Client: The target is an M67 family peptidase from a Nitrososphaeria archaeon: MVLKIKNEDLKKIINHCLESSPEECCGLLIGKKIQHEVIIERVKITKNIYPYDKRVGYVVDPLEYLEAEKEAEKEGLEVVGVYHSHIGSQPSPSMRDLEQAIPGYIYLILSVSYNLTFRAWIIEEEKKTFREEKIEII

The starting nanobody, numbered sequentially, is: QVQLQESGGGLVQPGGSLRLSCAASGTTGFVNRVGWYRQAPGKERELVASIIGDIVIVYAESVEGRFTISRDNVKNTLYLQMNSLKPEDTAMYYCRDVYHRSWGQGTQVTVSS

Folding the sequences together gives this model.
């Protein structure tokens, strides 16, 4: 599986996560799946409504999630994934990320630290583990 | 691989109460991001209440203080206690589990004199 994302959309995500630091940010990836590709058509910035320390957790607002689904459906698209940031830690999924994971979604995790890094992940349902996926900037 | 069946809807007078239930059947029960939604005639679906994991409960502003969402993981059942019902609460009510991308068939709630 390959994640295809436009440079302008990736910049939008990066700016959001940098502006939100030292709190984790989150948002939605909207696009479509075609064979072995997940193609991002646009990004929706969402609020992190995690009720505890937002430096170490995130929750996407369910109101914004429903709105994004309805908007995507009207365009013949779907919510295909979530992005979020980790503050000062690796761009690898945590146990909390696994507990929140939705099968078939792409998870784009950005590490906001000295250097900005990011990786894409998909859950392997049967093993309940994440597998890293390739990112192609288009 | 989950099937959702809502029940408990009906006709009720303004100020009345109803308790909706949503039974989950299949290989797994409710997992994460579960909630109640509603759709009135000629309107889009809207969120009523959601439980996200064991950490967040969110209510639509229009129902906060009047409705209570809860779940019973032993029975695999999601509940919506609706108090102080108003005519504007009239809608088809649906339950959902985003993890499974599943919707129920809906149960009608009608609040009318």
């Amino acid at each position: 599986m390959v994640l295809k994302i436009k440079n302008e959309d990736l910049k939008k995500i990066i700016n959001h996560c940098l502006e939100s630091s030292p709190e984790e940010c989150c948002g939605l990836l909207i696009g479509k799946k075609i064979q072995h590709e997940v193609i991002i058509e646009r990004v929706k910035i969402t609020k992190n409504i995690y009720p505890y320390d937002k430096r170490v957790g995130y929750v996407v607002d369910p109101l914004e999630y429903l709105e994004a689904e309805k908007e995507a459906e009207k365009e013949g698209l779907e919510v295909v994934g979530v992005y979020h940031s980790h503050i000062g830690s690796q761009p690898s999924p945590s146990m909390r990320d696994l507990e929140q994971a939705i099968p078939g979604y792409i998870y784009l995790i950005l590490s906001v630290s000295y250097n900005l890094t990011f990786r894409a992940w998909i859950i392997e349902e049967e093993k309940k583990t994440f597998r890293e996926e390739k990112i192609e900037i288009i | 691989q989950v099937q959702l069946q809502e029940s408990g809807g009906g006709l009720v007078q303004p100020g009345g109460s109803l308790r909706l239930s949503c039974a989950a059947s299949g290989t797994t029960g409710f997992v994460n991001r579960v909630g109640w939604y509603r759709q009135a005639p000629g309107k889009e679906r809207e969120l009523v209440a959601s439980i996200i994991g064991d950490i967040v409960i969110v209510y639509a502003e229009s129902v906060e203080g009047r409705f209570t969402i809860s779940r019973d993981n032993v029975k695999n059942t999601l509940y919506l206690q609706m108090n102080s019902l108003k005519p504007e609460d009239t809608a088809m009510y649906y339950c959902r589990d985003v993890y499974h991308r599943s919707w129920g068939q809906g149960t009608q709630v009608t609040v009318s004199s």

Consultant: All structures and outcomes here are computed predictions, judged at the binding interface, rather than measurements.

Client: The first step changes the binder's Gly53 to Leu, in CDR2, where glycine has no steady target contact. What happens?

Consultant: The replacement is predicted to be helpful and becomes the baseline. Leucine rests against target Glu99 and Gln100, probably supplying contact surface that glycine, with no side chain, cannot.

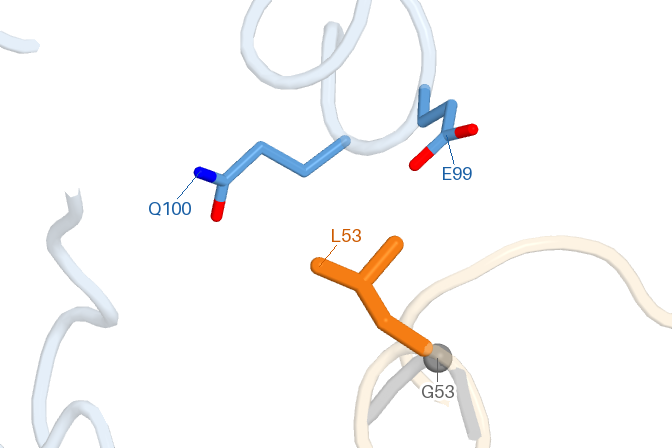
Gly53 to Leu beside target Glu99 and Gln100, with the old residue gray, the new orange and the target's residues blue. These views use one predicted model apiece and draw its polar contacts as dashes; some don't hold up in repeat predictions, and the text doesn't count them.

Client: What about Leu53 to Met, altering that contact with target Glu99 and Gln100?

Consultant: It is predicted to be harmless, but brings no gain, so Leu53 stays. Methionine keeps target Gln100 and trades Glu99 for the target's Arg96. The two hydrophobic side chains seem to offer comparable packing.

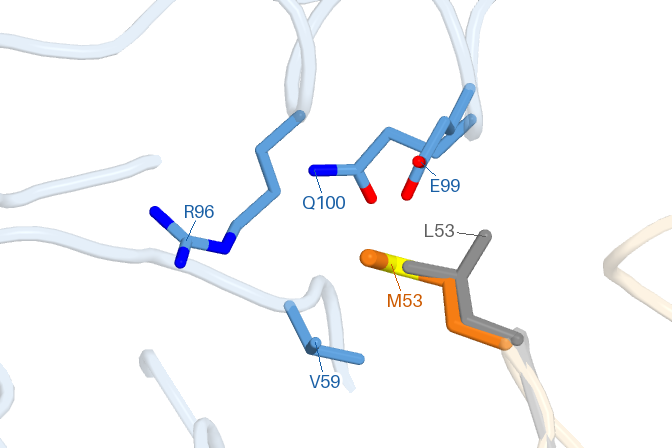
Leu53 to Met, with target Val59, Arg96, Glu99 and Gln100.

Client: Next come Gly29 to Ala in CDR1 and Tyr99 to Lys in CDR3. The glycine has no lasting contact, while the tyrosine lies against target Pro103 and hydrogen-bonds to Lys128.

Consultant: Together they are predicted to be very harmful, and both are dropped. Ala29 finds no partner, and Lys99 only grazes target Glu99, Ala101, Ile102 and Pro103. Binder Asn32 also loses its hydrogen bond to the backbone of target Glu99, and binder Ile55 leaves target Tyr50. Losing the tyrosine's contacts is a plausible cause, though alanine could also disturb CDR1.

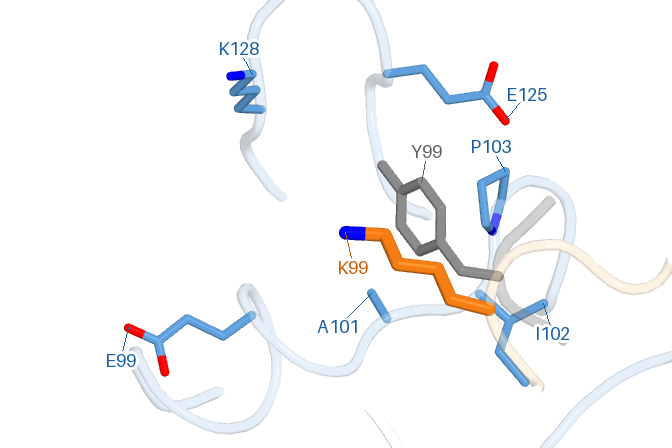
Tyr99 to Lys, with target Glu99, Ile102, Pro103 and Lys128.

Client: Suppose Leu53 to His comes with Val98 to Phe. The leucine touches target Glu99 and Gln100, and the CDR3 valine touches Tyr65 and Ile102.

Consultant: This step is predicted to be harmful, so the baseline holds. Histidine packs and hydrogen-bonds with target Gln100 but gives up Glu99. Phenylalanine keeps valine's partners, and binder Arg101 gains contact with target Ile102. Reduced packing at 53 or excess bulk at 98 might outweigh the gains.

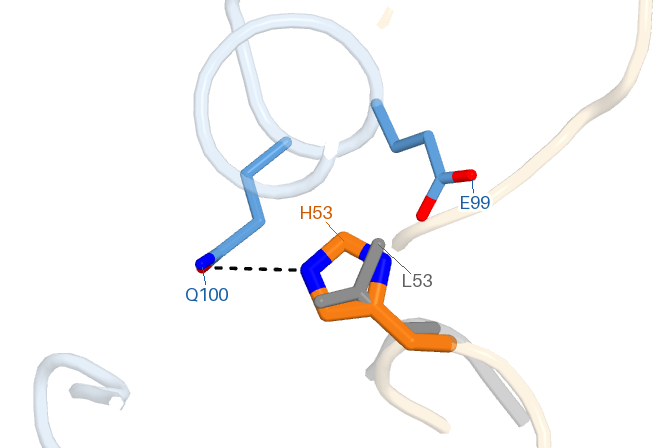
Leu53 to His, with target Glu99 and Gln100.

Client: How does Arg101 to Lys fare? This CDR3 arginine hydrogen-bonds to the backbone of target Pro103, leans on Tyr105 and sits near the similarly charged Lys33.

Consultant: The prediction is a harmless change, and Arg101 stays. Lysine loses target Tyr105 but preserves the backbone hydrogen bond, suggesting that the bond matters more than the packing.

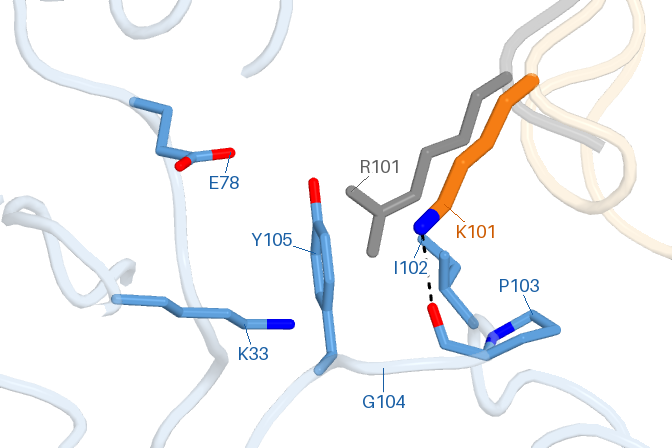
Arg101 to Lys, with target Lys33, Pro103 and Tyr105.

Client: And Val98 to Tyr with Tyr99 to Leu? The valine meets target Tyr65 and Ile102, the tyrosine Pro103 and Lys128.

Consultant: That pair is predicted to be very harmful and is set aside. Tyr98 retains only target Tyr65, and Leu99 only Pro103. Binder Ile55 loses target Tyr50, although binder Arg101 gains a salt bridge to target Glu78. A large ring at 98 may shift the loop, but its effect cannot be separated from that of the hydrogen bond lost at 99.

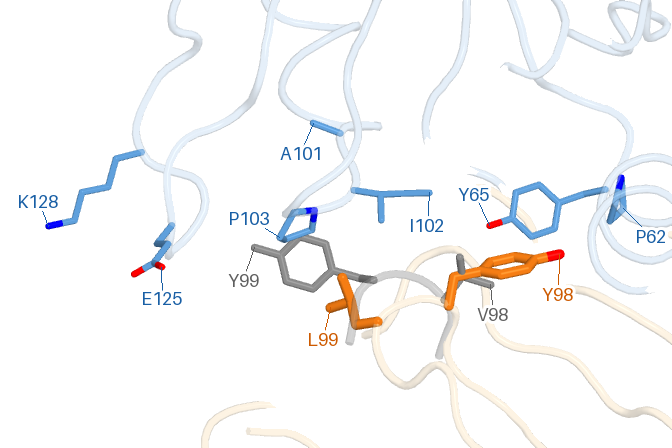
Val98 to Tyr and Tyr99 to Leu, with target Tyr65, Ile102, Pro103 and Lys128.

Client: In CDR1, Arg33 hydrogen-bonds to the backbone of target Val60. What does Arg33 to Leu do?

Consultant: It is predicted to be harmful, leaving the baseline unchanged. Leucine loses that bond and merely brushes target Pro62 and Ile102. Neighboring Asn32 also loses its bond to target Glu99, so the cost may come from unsettling the loop.

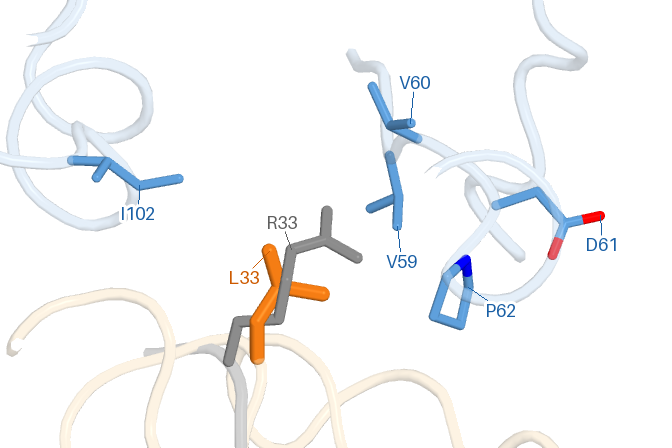
Arg33 to Leu, with target Val60, Pro62 and Ile102.

Client: Then take Arg101 to Trp, replacing the arginine that contacts target Pro103 and Tyr105 near Lys33.

Consultant: This one is predicted to be very harmful, so arginine remains. Tryptophan lies against target Ile102, abandoning both Tyr105 and the Pro103 hydrogen bond, while binder Val98 loses target Tyr65. The rigid ring apparently displaces CDR3 contacts, and removing the charge repulsion does not compensate.

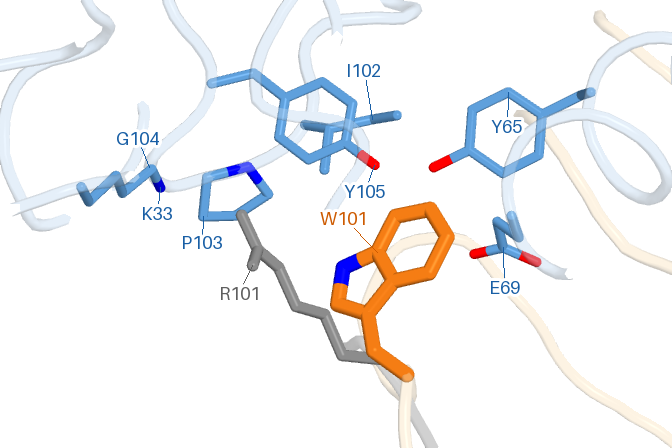
Arg101 to Trp, with target Lys33, Tyr65, Ile102, Pro103 and Tyr105.

Client: What of Leu53 to Ser plus the binder's Arg96 to Asn? The leucine covers target Glu99 and Gln100, and the CDR3 arginine forms a salt bridge with target Glu69.

Consultant: The combination is predicted to be very harmful and is discarded. The complex cannot be placed reliably, so the new contacts are unknown. Both side chains are shorter and asparagine cannot form a salt bridge, but that explanation rests on chemistry alone.

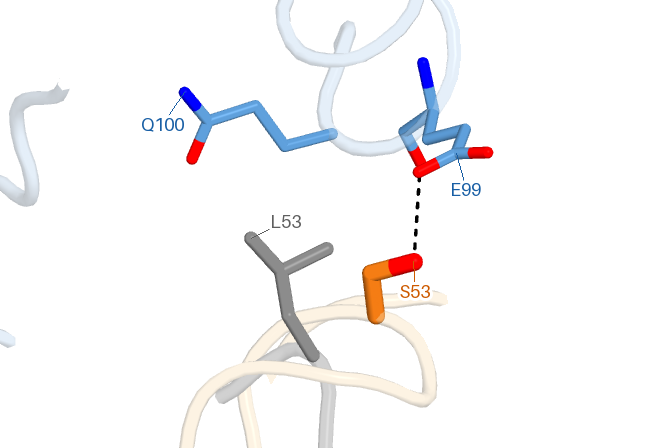
Leu53 to Ser, with target Glu99 and Gln100.

Client: In CDR2, Ile55 to Trp comes with Val58 to Phe. The isoleucine sits against target Tyr50, Pro51 and Tyr52, and the valine against Pro62.

Consultant: These are predicted to be very harmful together, and neither is kept. Tryptophan has the same partners, and phenylalanine adds target Leu63, so the contacts do not explain the result. The rings may simply be too bulky.

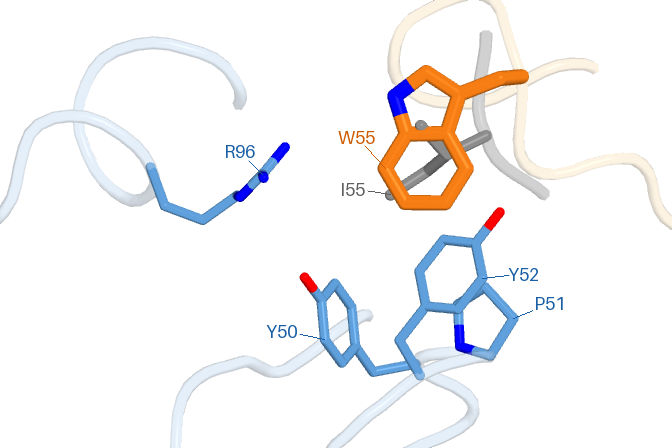
Ile55 to Trp, with target Tyr50, Pro51 and Tyr52.

Client: What happens with binder Arg96 to Lys, at the salt bridge to target Glu69?

Consultant: The replacement is predicted to be harmful, and Arg96 stays. Lysine still makes the bridge, so charge alone seems insufficient. Arginine's reach and broad guanidinium group may meet the carboxylate better.

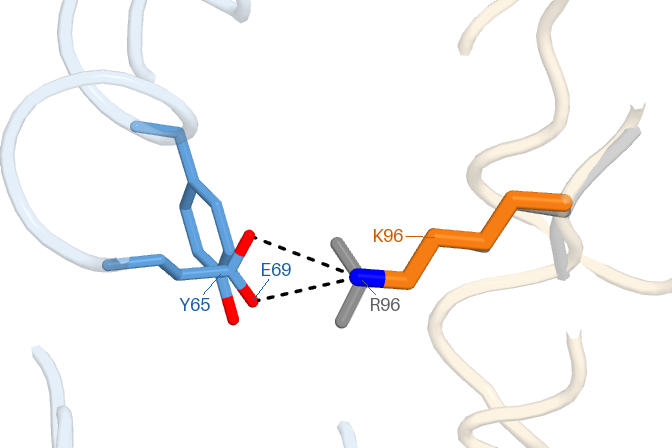
Arg96 to Lys, with target Tyr65 and Glu69.

Client: And Ile52 to Val, where CDR2 touches target Val59 and Pro62?

Consultant: That is predicted to be harmless, with the baseline keeping Ile52. Valine reaches both partners, so isoleucine's extra carbon appears to contribute little.

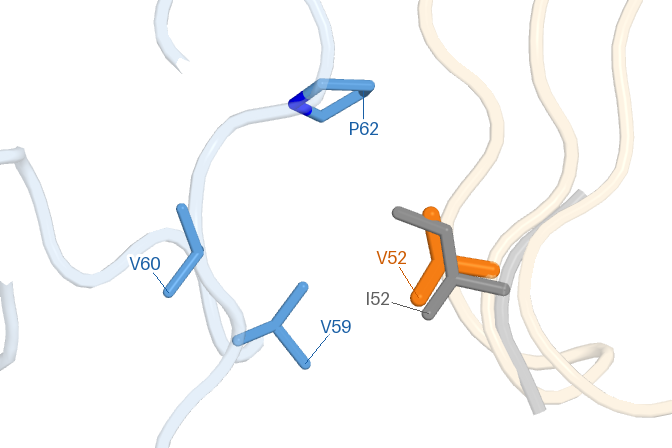
Ile52 to Val, with target Val59, Val60 and Pro62.

Client: How about Arg33 to Glu, replacing the arginine bonded to the backbone of target Val60?

Consultant: It comes out as harmless in the predictions, and the baseline is unchanged. Glutamate loses the bond and only skims target Pro62, so that bond looks dispensable. Unlike leucine, it leaves binder Asn32's hydrogen bond intact, which may explain the difference.

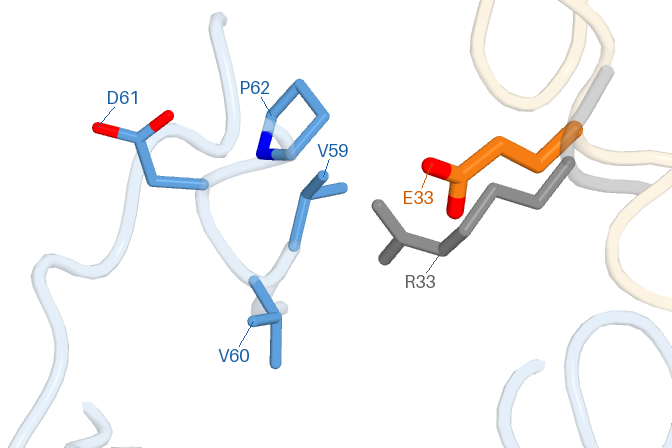
Arg33 to Glu, with target Val60, Asp61 and Pro62.

Client: Now Arg33 to Trp is paired with Tyr99 to Ile. The arginine bonds to target Val60, and the tyrosine contacts Pro103 and Lys128.

Consultant: This step is predicted to be helpful, and both replacements enter the baseline. Trp33 settles against target Pro62 and Tyr65, while Ile99 meets target Gln100. Binder Arg101 gains target Ile102, and binder Asn32 stops touching Gln100. A broad aromatic ring plausibly suits the proline and tyrosine surface, but neither replacement can take the credit alone.

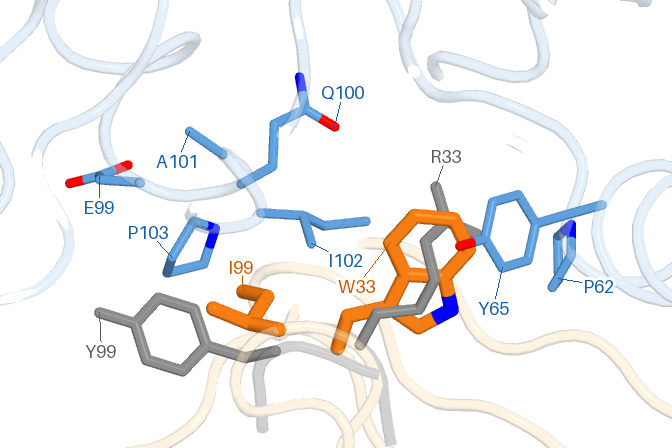
Arg33 to Trp and Tyr99 to Ile, with target Pro62, Tyr65, Gln100 and Pro103.

Client: Consider Asn32 to Thr with binder Arg96 to Tyr. The asparagine bonds to the backbone of target Glu99, and the arginine pairs with Glu69.

Consultant: The pair is predicted to be very harmful and goes no further. Threonine keeps the backbone bond and adds packing against target Glu99, but tyrosine scarcely reaches Glu69. Binder Arg101 also loses target Ile102. The missing salt bridge is the likelier cause, given that even lysine falls short at 96.

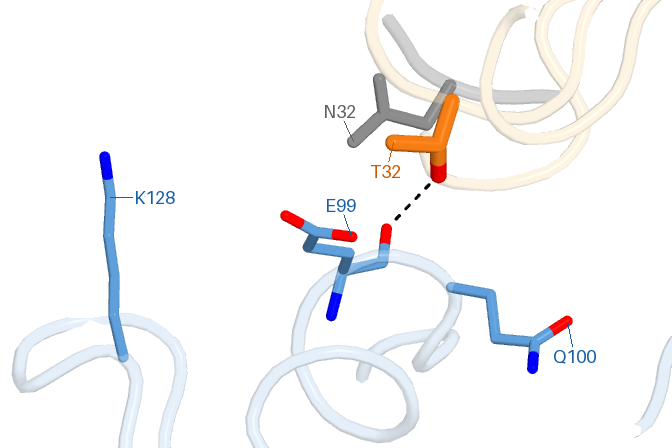
Asn32 to Thr, with target Glu99, Gln100 and Lys128.

Client: What about Val31 to Ser and Ile99 to Gln? The CDR1 valine has no consistent contact, and the isoleucine touches target Gln100.

Consultant: They are predicted to be helpful and form the new baseline. Gln99 still touches target Gln100 and adds hydrogen bonds to the backbone of target Glu99 and Ala101. Ser31 has no steady partner, and target Ile102 now meets binder Trp33 instead of Arg101. Glutamine's amide probably suits this exposed backbone, though an indirect contribution from serine remains possible.

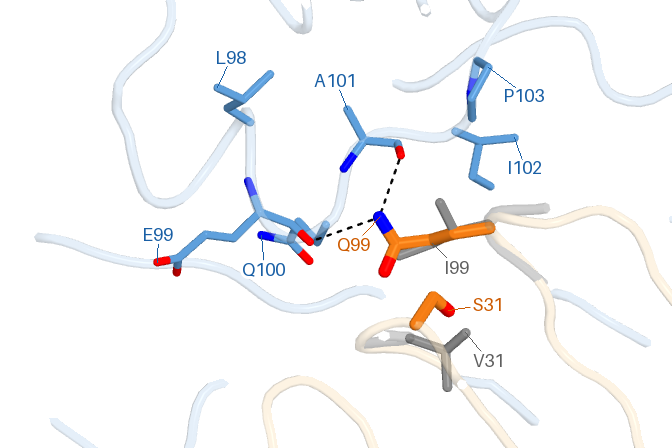
Val31 to Ser and Ile99 to Gln, with target Glu99, Gln100, Ala101 and Ile102.

Client: Then there is Gln99 to Glu with Arg101 to Met. The glutamine holds that backbone and touches target Gln100, while the arginine contacts Pro103 and Tyr105 near Lys33.

Consultant: This is predicted to be harmful, so neither is adopted. The new glutamate keeps target Gln100 but loses the backbone bonds. Methionine makes only glancing contact with target Ile102, Pro103 and Tyr105, and binder Val98 loses Ile102. Neither new side chain normally donates hydrogen bonds, which likely matters beside backbone carbonyls.

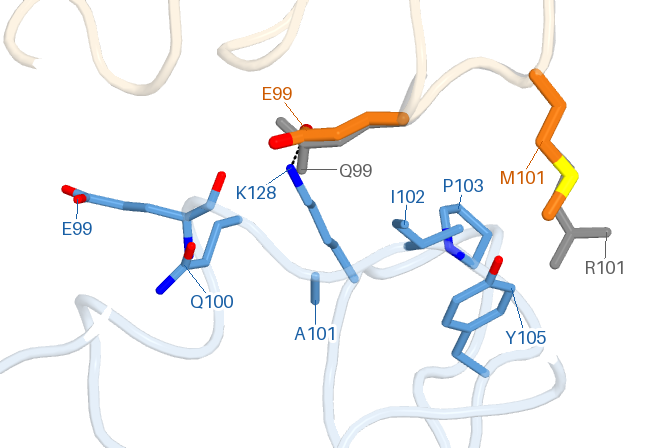
Gln99 to Glu and Arg101 to Met, with target Glu99, Gln100, Ala101, Pro103 and Tyr105.

Client: Which design is best overall?

Consultant: The one carrying Val31 to Ser, Arg33 to Trp, Gly53 to Leu and Tyr99 to Gln. It is predicted to be far better than the start, with a confidently modelled interface: QVQLQESGGGLVQPGGSLRLSCAASGTTGFSNWVGWYRQAPGKERELVASIILDIVIVYAESVEGRFTISRDNVKNTLYLQMNSLKPEDTAMYYCRDVQHRSWGQGTQVTVSS

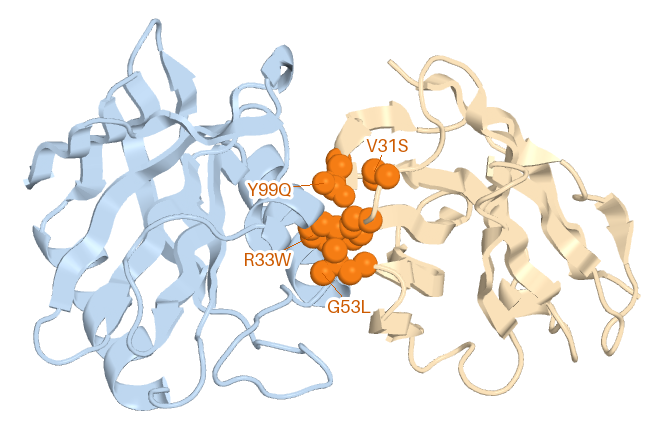
The final complex, with the target pale blue, the binder pale orange and side chains that differ from the start as orange spheres.

Client: So what does this target want from a binder?

Consultant: The predictions favor hydrophobic cover around target Pro62 and Tyr65, provided by binder Trp33, Ile52, Val58 and Val98, with valine also tolerated at 52. Binder Ile55 and Val56 extend that cover around target Pro51, and leucine or methionine at 53 suits the surface by target Gln100. In the framework, Tyr37 and Leu47 add packing and Glu44 pairs with target Lys70 and Lys74, though no step probes these.

For polar contacts, they favor arginine at 96 facing target Glu69, and hydrogen-bond donors along the target backbone from Glu99 to Pro103: Asn32, Gln99, and arginine or lysine at 101. They disfavor replacing binder Arg96, leucine at 33 and tryptophan at 101. Large rings at 55, 58 and 98 also look unfavorable, although that evidence, like the support for Trp33 and Gln99, comes only from paired replacements.